# Reshaping an antibody against a KilA-N domain protein

The starting design is an antibody Fv modelled against a KilA-N DNA-binding domain-containing protein from Gammaproteobacteria, with the light chain making most of the contact.

Target sequence: MTLEPIDYNGTPTLSFRQADEMNGFTKGTTFRLFKHSGDALQEGRDFFYFPASEYGEWIETLRAAGKVYRTSRHLVLLTREGYERLQSL

Starting design: VH: EVQLLESGGGLVQPGGSLRLSCAASGFTFSDYFMSWVRQAPGKGLEWVSSISGSSDYIYYADSVKGRFTISRDNSKNTLYLQMNSLRAEDTAVYYCARGLGKGIIDRRDFGVWGQGTTVTVSS VL: QAVLTQPASLSASPGASASLTCTLRSGIDVDWYRIYWYQQKPGSPPQYLLRYGFDSDKQQGSGVPSRFSGSKDASANAGILLISGLQSEDEADYYCMIKLGRSHVFGGGTKLTVL

The two are predicted to dock like this:
Amino acid sequence: MTLEPIDYNGTPTLSFRQADEMNGFTKGTTFRLFKHSGDALQEGRDFFYFPASEYGEWIETLRAAGKVYRTSRHLVLLTREGYERLQSL
Amino acid sequence: EVQLLESGGGLVQPGGSLRLSCAASGFTFSDYFMSWVRQAPGKGLEWVSSISGSSDYIYYADSVKGRFTISRDNSKNTLYLQMNSLRAEDTAVYYCARGLGKGIIDRRDFGVWGQGTTVTVSS
Amino acid sequence: QAVLTQPASLSASPGASASLTCTLRSGIDVDWYRIYWYQQKPGSPPQYLLRYGFDSDKQQGSGVPSRFSGSKDASANAGILLISGLQSEDEADYYCMIKLGRSHVFGGGTKLTVL
Repeated sequence: MTLEPIDYNGTPTLSFRQADEMNGFTKGTTFRLFKHSGDALQEGRDFFYFPASEYGEWIETLRAAGKVYRTSRHLVLLTREGYERLQSL
Repeated sequence: EVQLLESGGGLVQPGGSLRLSCAASGFTFSDYFMSWVRQAPGKGLEWVSSISGSSDYIYYADSVKGRFTISRDNSKNTLYLQMNSLRAEDTAVYYCARGLGKGIIDRRDFGVWGQGTTVTVSS
Repeated sequence: QAVLTQPASLSASPGASASLTCTLRSGIDVDWYRIYWYQQKPGSPPQYLLRYGFDSDKQQGSGVPSRFSGSKDASANAGILLISGLQSEDEADYYCMIKLGRSHVFGGGTKLTVL
């Protein structure tokens, strides 16, 4: 049960699936927290967003490795600060 | 004041069964995750099992899966641990614990502890 | 290799500070985990002290003195419980814990002696 963060340009990040599994949450819990976070999180500081139209190949690689849910279309990667801030709301 | 009081411990032979209870008061029992944590004589703490307020989520340590069953009766404010196929290594003080809070982040920790009940598995 | 490793014992003088370490196994990065701390005095149940996740994610247990604090040492892959202004009643066993998926894992505990 070793967690391996996703590296994005030298920054370690977690997908919503990784955050759910790391915390023992049911599928979709971290996504719902993120959706309800409003303006509390900032792109570039707390998360990175990757639309499927531009990053489809990479997202599929992550899906095949089990790092994102099969039902996910777009990818959001949480930085450590974003992960902690999201869970503190 | 929040209070947790365990009971049902005792001496039992290997292969035997025992049912522990934890009576809760001073809070809305059904709102909280509840847990069992045990401590063998002279040893450290070991998490055993946890159950959500509605019993929708139940988790077990690998060492007890298939032998122990956690349950709760919210109408009686009581947590239970049914222990079957007991082994010598199950000998411990068993503590009942409540989560620190109700939120998704703080509900599965061990915020409040009971006094414990002693289980001895010996031939 | 144990998931959490704590030194078995530690001694310190009254009025001094004690730094209790909780080292995570290789492959489990302390930066991503909240570290929970518990105190247990002889003959008593454990008591929740505090948790430390990140500088903005700290929580002190009810009635726990502010001289107890948590931190992390990323280079050592460890959580740290700092007890400043040590008093004789701080003599106890101290356990760290992490939530690991749907599981909970405790360290082996540190016996703190105040002499």

Numbering is sequential along each chain. Antibody residues are marked heavy or light, and the rest belong to the target.

Light Trp32 nestles among target residues including Pro12, Leu14, Met22 and Tyr83. Light Asp31 and light Arg34 form salt bridges with target Arg80 and Glu84, while heavy Ile104 meets target Phe25.

All structures, and all verdicts on whether binding rises, falls or holds, come from computation rather than measurement. Each mutant is built on and compared with the baseline, the best design so far.

## Light leucine 100 to asparagine

Light Leu100, in CDR-L3, rests against target Met1. Does an asparagine here gain or lose affinity?

It loses predicted affinity, and the baseline stays. The mutant cannot be placed reliably on the target. A polar amide is probably a poor partner for methionine's greasy side chain.

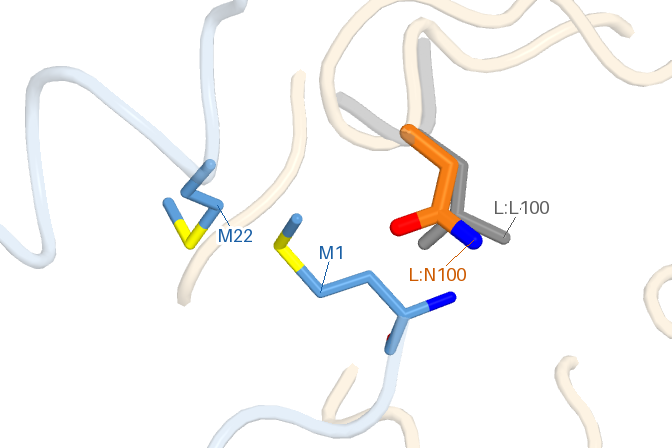
Light leucine 100 (gray) to asparagine (orange), with target Met1 and Met22 (blue). These views use one predicted model apiece and draw its polar contacts as dashes; a bond that most other predictions lack is treated as absent in the text.

## Heavy tyrosine 59 to phenylalanine and light arginine 34 to tyrosine

Heavy Tyr59, in CDR-H2, grazes target Gly24. Light Arg34, in the framework, pairs with target Glu84 and hydrogen-bonds to Gln87. Do these swaps make binding less effective?

Yes, it is predicted to be less effective, with no dependable pose, and both are dropped. Losing arginine's polar contacts is a plausible cause, but the two effects cannot be separated.

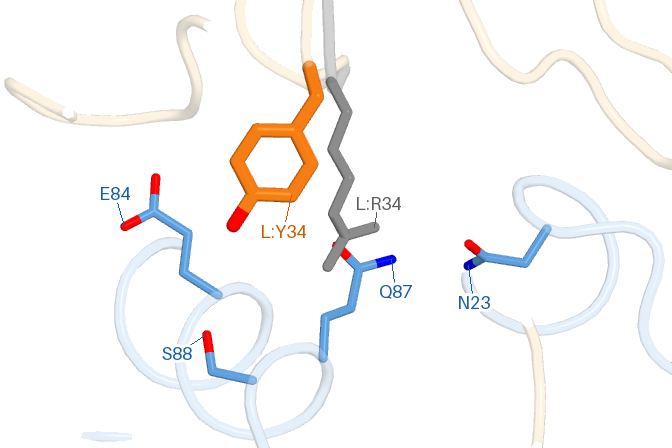
Light arginine 34 to tyrosine, with target Asn23, Glu84 and Gln87.

## Heavy arginine 108 to tyrosine

Heavy Arg108, in CDR-H3, hydrogen-bonds to the backbone of target Asn23. Is the tyrosine mutant a worse binder than the baseline?

Yes, it is predicted to bind worse and is set aside. Its placement is uncertain, perhaps because a rigid ring cannot reach the backbone as flexible arginine does.

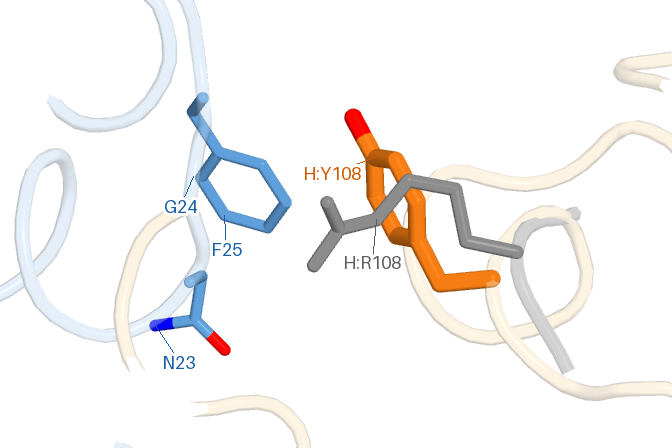
Heavy arginine 108 to tyrosine, with target Asn23, Gly24 and Phe25.

## Light glycine 101 to aspartate

Light Gly101, in CDR-L3, hydrogen-bonds backbone to backbone with target Met22 and Gly24. Does aspartate raise or lower affinity?

It lowers computed affinity and is discarded. No clear pose emerges. Such a close approach may depend on glycine's small size or flexibility.

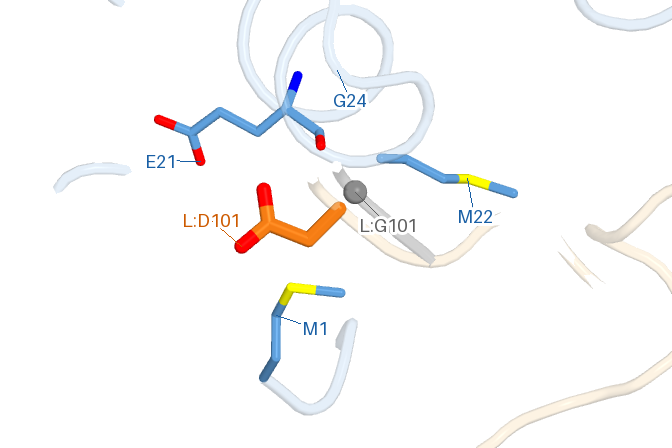
Light glycine 101 to aspartate, overlaid on the baseline pose, with target Glu21, Met22 and Gly24.

## Light aspartate 57 to valine

Light Asp57, in the framework, lies near another negative charge, target Glu84. Does valine make the antibody less effective at binding?

Yes, modelled binding weakens, and the aspartate stays. The mutant has no trustworthy pose. Removing a repulsion ought to help, so the contacts do not explain this result.

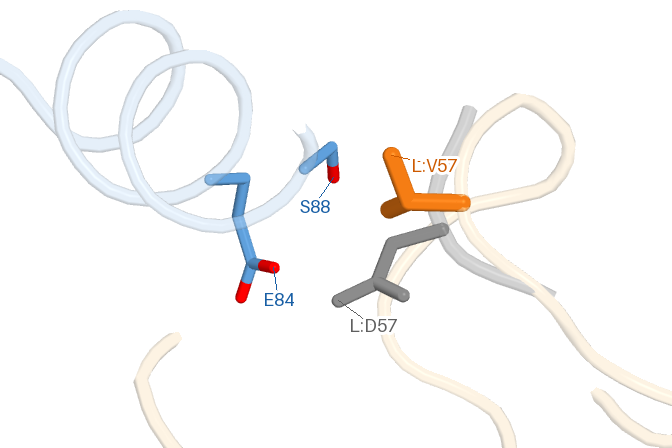
Light aspartate 57 to valine, overlaid on the baseline pose, with target Glu84 and Ser88.

## Light glycine 53 to leucine

Light Gly53, in CDR-L2, only brushes target Glu84. Does the leucine mutant bind worse than the baseline?

No, it is predicted to bind better and becomes the baseline. Leucine lies against target Tyr83 and Gln87, probably covering helix surface that glycine left bare.

The pose also shifts. Heavy Ile105 moves from target Gln87 to Phe25, and light Asp57 is no longer close to Glu84. Light Trp32 loses touch with target Thr13, but its backbone gains a hydrogen bond to Tyr83.

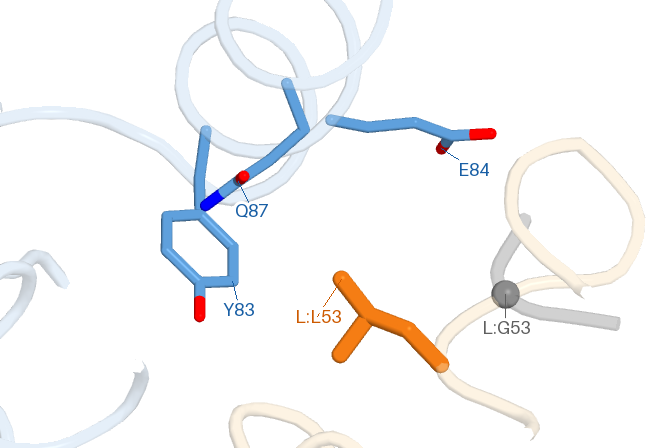
Light glycine 53 to leucine, with target Tyr83, Glu84 and Gln87.

## Light glycine 101 to aspartate, again

The backbone of light Gly101 now hydrogen-bonds to that of target Glu21. Does aspartate gain or lose affinity in this setting?

It loses a great deal of predicted affinity, and glycine stays. The mutant again lacks a reliable pose. Beyond crowding or stiffening the loop, the acid may repel target Glu21.

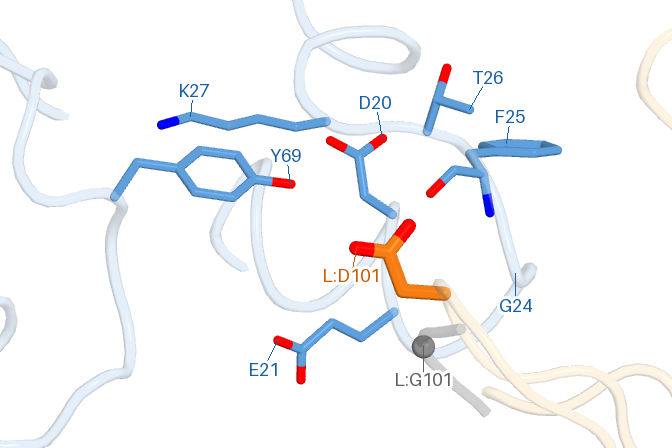
Light glycine 101 to aspartate, overlaid on the baseline pose, with target Asp20, Glu21 and Gly24.

## Heavy isoleucine 104 to leucine and light aspartate 31 to glutamate

Heavy Ile104, in CDR-H3, sits against target Phe25, Thr29 and Leu33. Light Asp31, in CDR-L1, by now has no consistent partner. Do the swaps make binding less effective?

No, the prediction is more effective binding, and both join the baseline. Leucine keeps the same neighbors, and glutamate leans on target Arg80 and forms a salt bridge with it, although light Arg34 loses its hydrogen bond to Gln87. The longer acid's reach may explain the gain, but neither swap is tested alone.

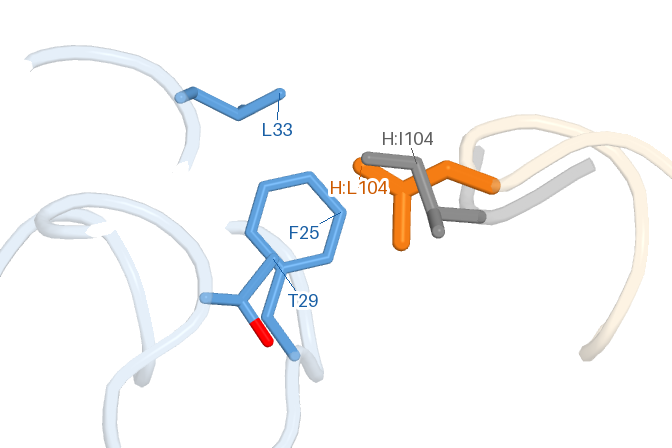
Heavy isoleucine 104 to leucine, with target Phe25, Thr29 and Leu33.

## Heavy isoleucine 105 to valine

Heavy Ile105, in CDR-H3, presses against target Phe25. Is the antibody a worse binder with valine?

No, it is expected to bind about the same, and the baseline stands. Valine still reaches that ring, so isoleucine's extra carbon seems dispensable. Elsewhere, light Glu31 fits less snugly against target Arg80.

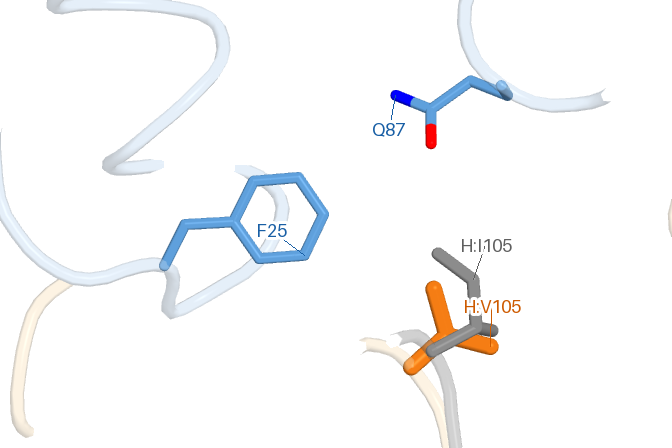
Heavy isoleucine 105 to valine, with target Phe25 and Gln87.

## Light phenylalanine 54 to isoleucine

Light Phe54, in the framework, lies across target Arg80, Tyr83 and Glu84. Does affinity rise or fall with isoleucine?

Predicted affinity falls sharply, and the swap is dropped. The mutant finds no convincing placement. A flat ring probably covers this helix face in a way that a smaller, branched side chain cannot.

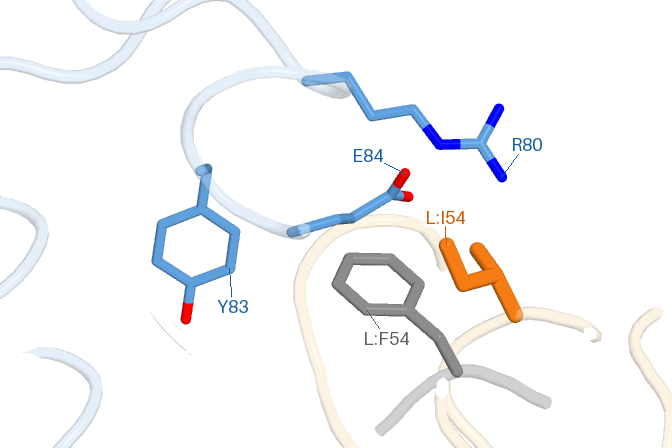
Light phenylalanine 54 to isoleucine, with target Arg80, Tyr83 and Glu84.

## Light isoleucine 28 to valine and light glycine 101 to histidine

Light Ile28, in CDR-L1, skims target Met1, and light Gly101 holds its backbone bond to Glu21. Does this pair make binding less effective?

Yes, far less effective in the prediction, and neither is kept. Valine grazes target Leu3. Histidine preserves the backbone bond, contacts target Glu21 and Thr26, and hydrogen-bonds to the Phe25 backbone, while light Arg34 regains its bond to Gln87. These added contacts do not explain the loss. Strain from replacing glycine is possible, though valine may contribute.

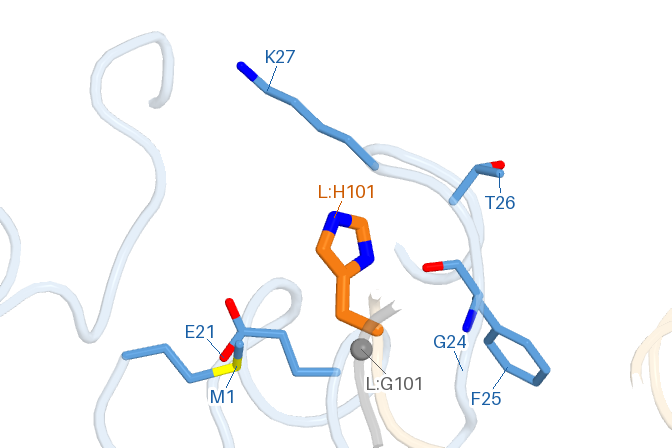
Light glycine 101 to histidine, with target Glu21, Phe25 and Thr26.

## Light tyrosine 33 to tryptophan

Light Tyr33, in the framework, rests on target Met22. Is the tryptophan mutant a worse binder than the baseline?

No, it is predicted to bind far better and becomes the baseline. Tryptophan spans target Leu3 as well as Met22, suggesting that the larger ring covers this hydrophobic patch more fully. Light Asp29 also gains contact with target Pro5, while light Glu31 loosens against Arg80 but keeps its salt bridge.

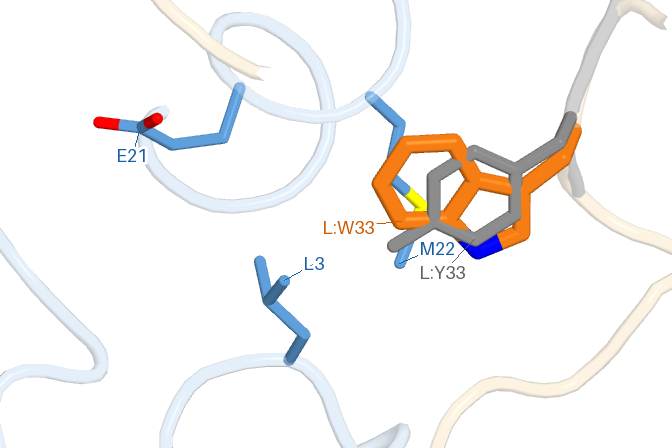
Light tyrosine 33 to tryptophan, with target Leu3, Glu21 and Met22.

## Light serine 56 to asparagine

Light Ser56, in the framework, hydrogen-bonds to target Glu84. Does asparagine gain or lose affinity?

It loses computed affinity, so serine stays. Asparagine keeps the bond and adds side-chain contact with the same glutamate, which leaves the loss unexplained.

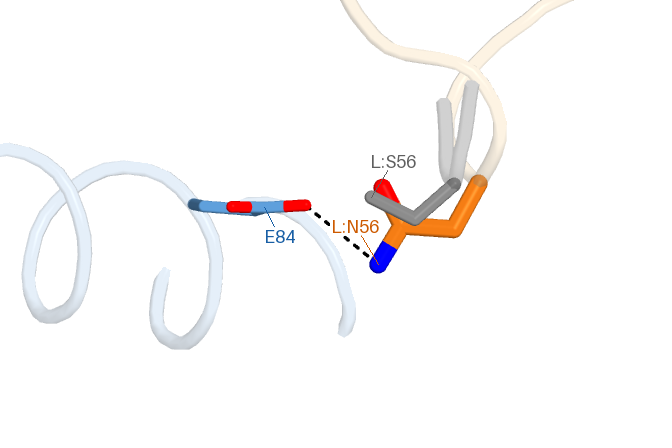
Light serine 56 to asparagine, with target Glu84.

## Light arginine 34 to glutamine

Light Arg34 now hydrogen-bonds to target Asn23. Does glutamine make the antibody less effective at binding?

Yes, modelled binding is much weaker, and arginine stays. Glutamine scarcely reaches target Asn23, so arginine's length probably matters. Light Lys99 gains contact with target Gly24, but light Asp29 parts from Pro5.

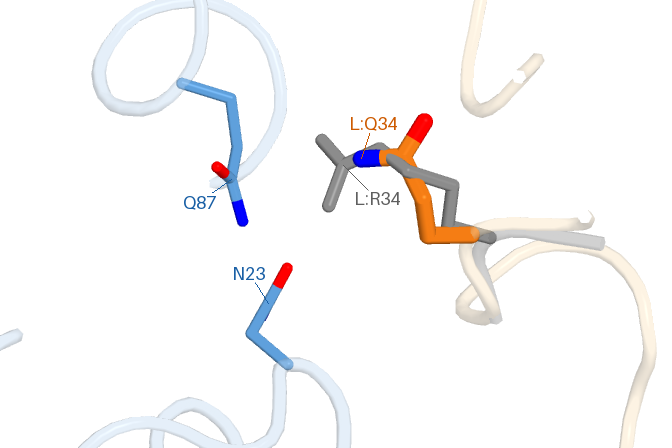
Light arginine 34 to glutamine, with target Asn23 and Gln87.

## Light lysine 99 to isoleucine

Light Lys99, in CDR-L3, makes only glancing contact with target Glu21 through Gly24. Does the isoleucine mutant bind worse than the baseline?

No, it is predicted to bind about the same, and the baseline is unchanged. Isoleucine skims the same stretch, so neither side chain appears to contribute much.

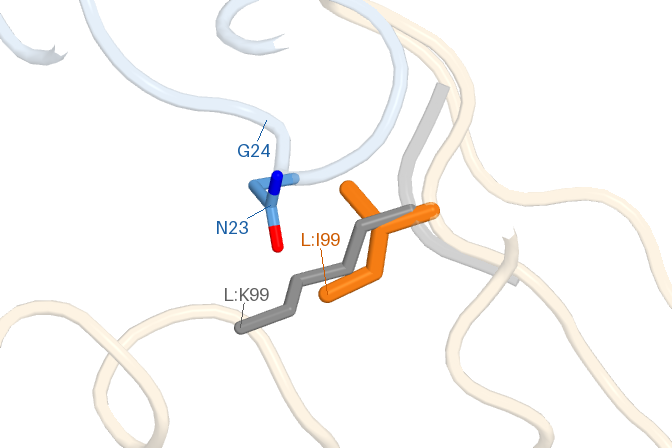
Light lysine 99 to isoleucine, with target Asn23 and Gly24.

## Heavy leucine 104 to valine and light tryptophan 32 to asparagine

Heavy Leu104 meets target Phe25, Thr29 and Leu33. Light Trp32, in the framework, sits among target Pro5, Pro12, Thr13, Leu14, Met22, Thr79, Arg80 and Tyr83. Do the swaps raise or lower affinity?

They lower predicted affinity greatly, leaving no credible pose, and both are discarded. Asparagine probably cannot fill the largely hydrophobic site that tryptophan occupies, though the shorter valine may also cost something.

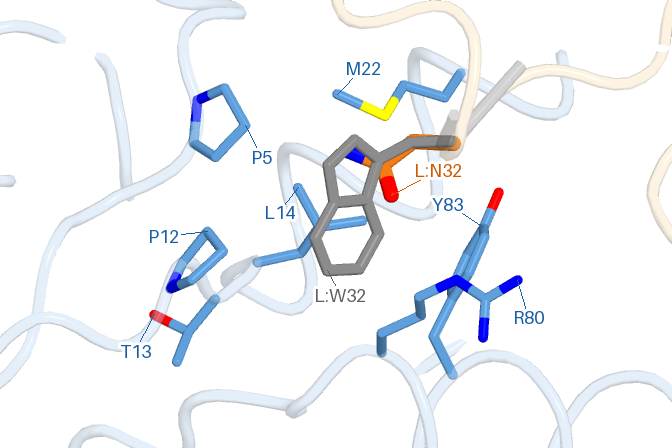
Light tryptophan 32 to asparagine, overlaid on the baseline pose, with target Pro12, Leu14, Met22 and Tyr83.

## Light glycine 27 to tyrosine and light leucine 100 to tryptophan

Light Gly27, in CDR-L1, brushes target Met1, Leu3 and Glu4, while light Leu100 now only grazes Leu3 and Glu21. Do two aromatic rings make binding less effective?

No, it is predicted to be about equally effective, and the baseline stands. Tyrosine settles against target Met1 and tryptophan against Leu3. Contact with this possibly mobile chain end may be worth little.

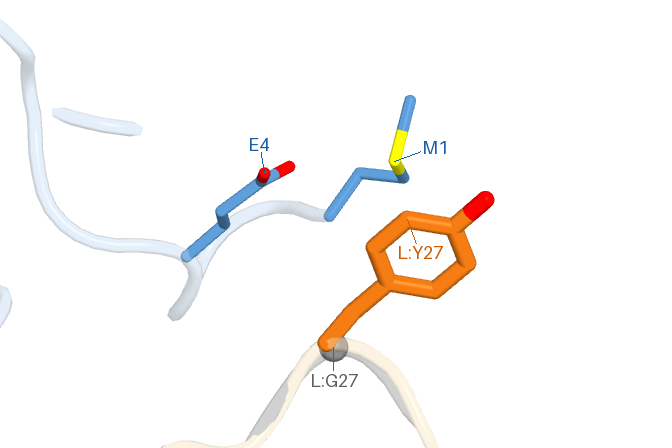
Light glycine 27 to tyrosine, with target Met1 and Glu4.

## The resulting design

The best design carries light glycine 53 to leucine, light aspartate 31 to glutamate, light tyrosine 33 to tryptophan and heavy isoleucine 104 to leucine. It is predicted to bind far better than the start, with a confidently modelled interface.

Final design: VH: EVQLLESGGGLVQPGGSLRLSCAASGFTFSDYFMSWVRQAPGKGLEWVSSISGSSDYIYYADSVKGRFTISRDNSKNTLYLQMNSLRAEDTAVYYCARGLGKGLIDRRDFGVWGQGTTVTVSS VL: QAVLTQPASLSASPGASASLTCTLRSGIDVEWWRIYWYQQKPGSPPQYLLRYLFDSDKQQGSGVPSRFSGSKDASANAGILLISGLQSEDEADYYCMIKLGRSHVFGGGTKLTVL

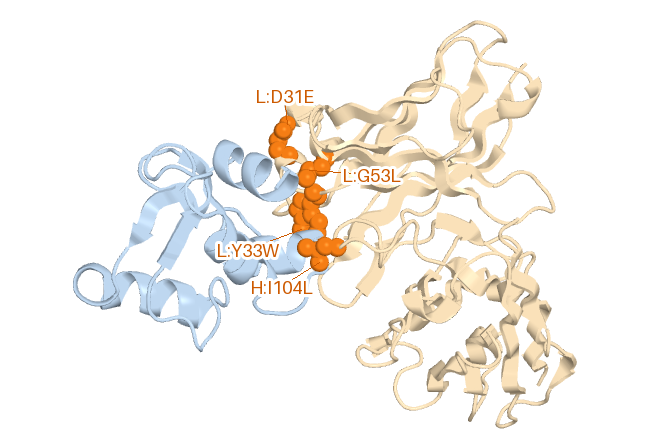
The whole final complex, with the target pale blue, the antibody pale orange and side chains that differ from the start as orange spheres.

## What does this target want from a binder?

The predictions favor large hydrophobic side chains at the center. Light Trp32 fills the site between target Leu14, Met22 and Tyr83, light Trp33 covers Leu3 and Met22, and light Leu53 and light Phe54 lie along the helix bearing Tyr83. Aliphatic residues at heavy 104 and 105 suit the patch around target Phe25.

Around that center they favor long polar side chains: arginines at light 34 and heavy 108 to reach target Asn23 and Gly24, and probably glutamate at light 31 to pair with Arg80. Small residues fare best at light 101, where glycine meets the target backbone, and light 56, where serine bonds to target Glu84.

They argue against shrinking the central aromatics, replacing those arginines, enlarging light Gly101, or putting asparagine at light 100 or valine at light 57. Extra bulk near the target's N-terminus at light 27 and 100 brings no predicted gain, so added contacts alone are an unreliable guide.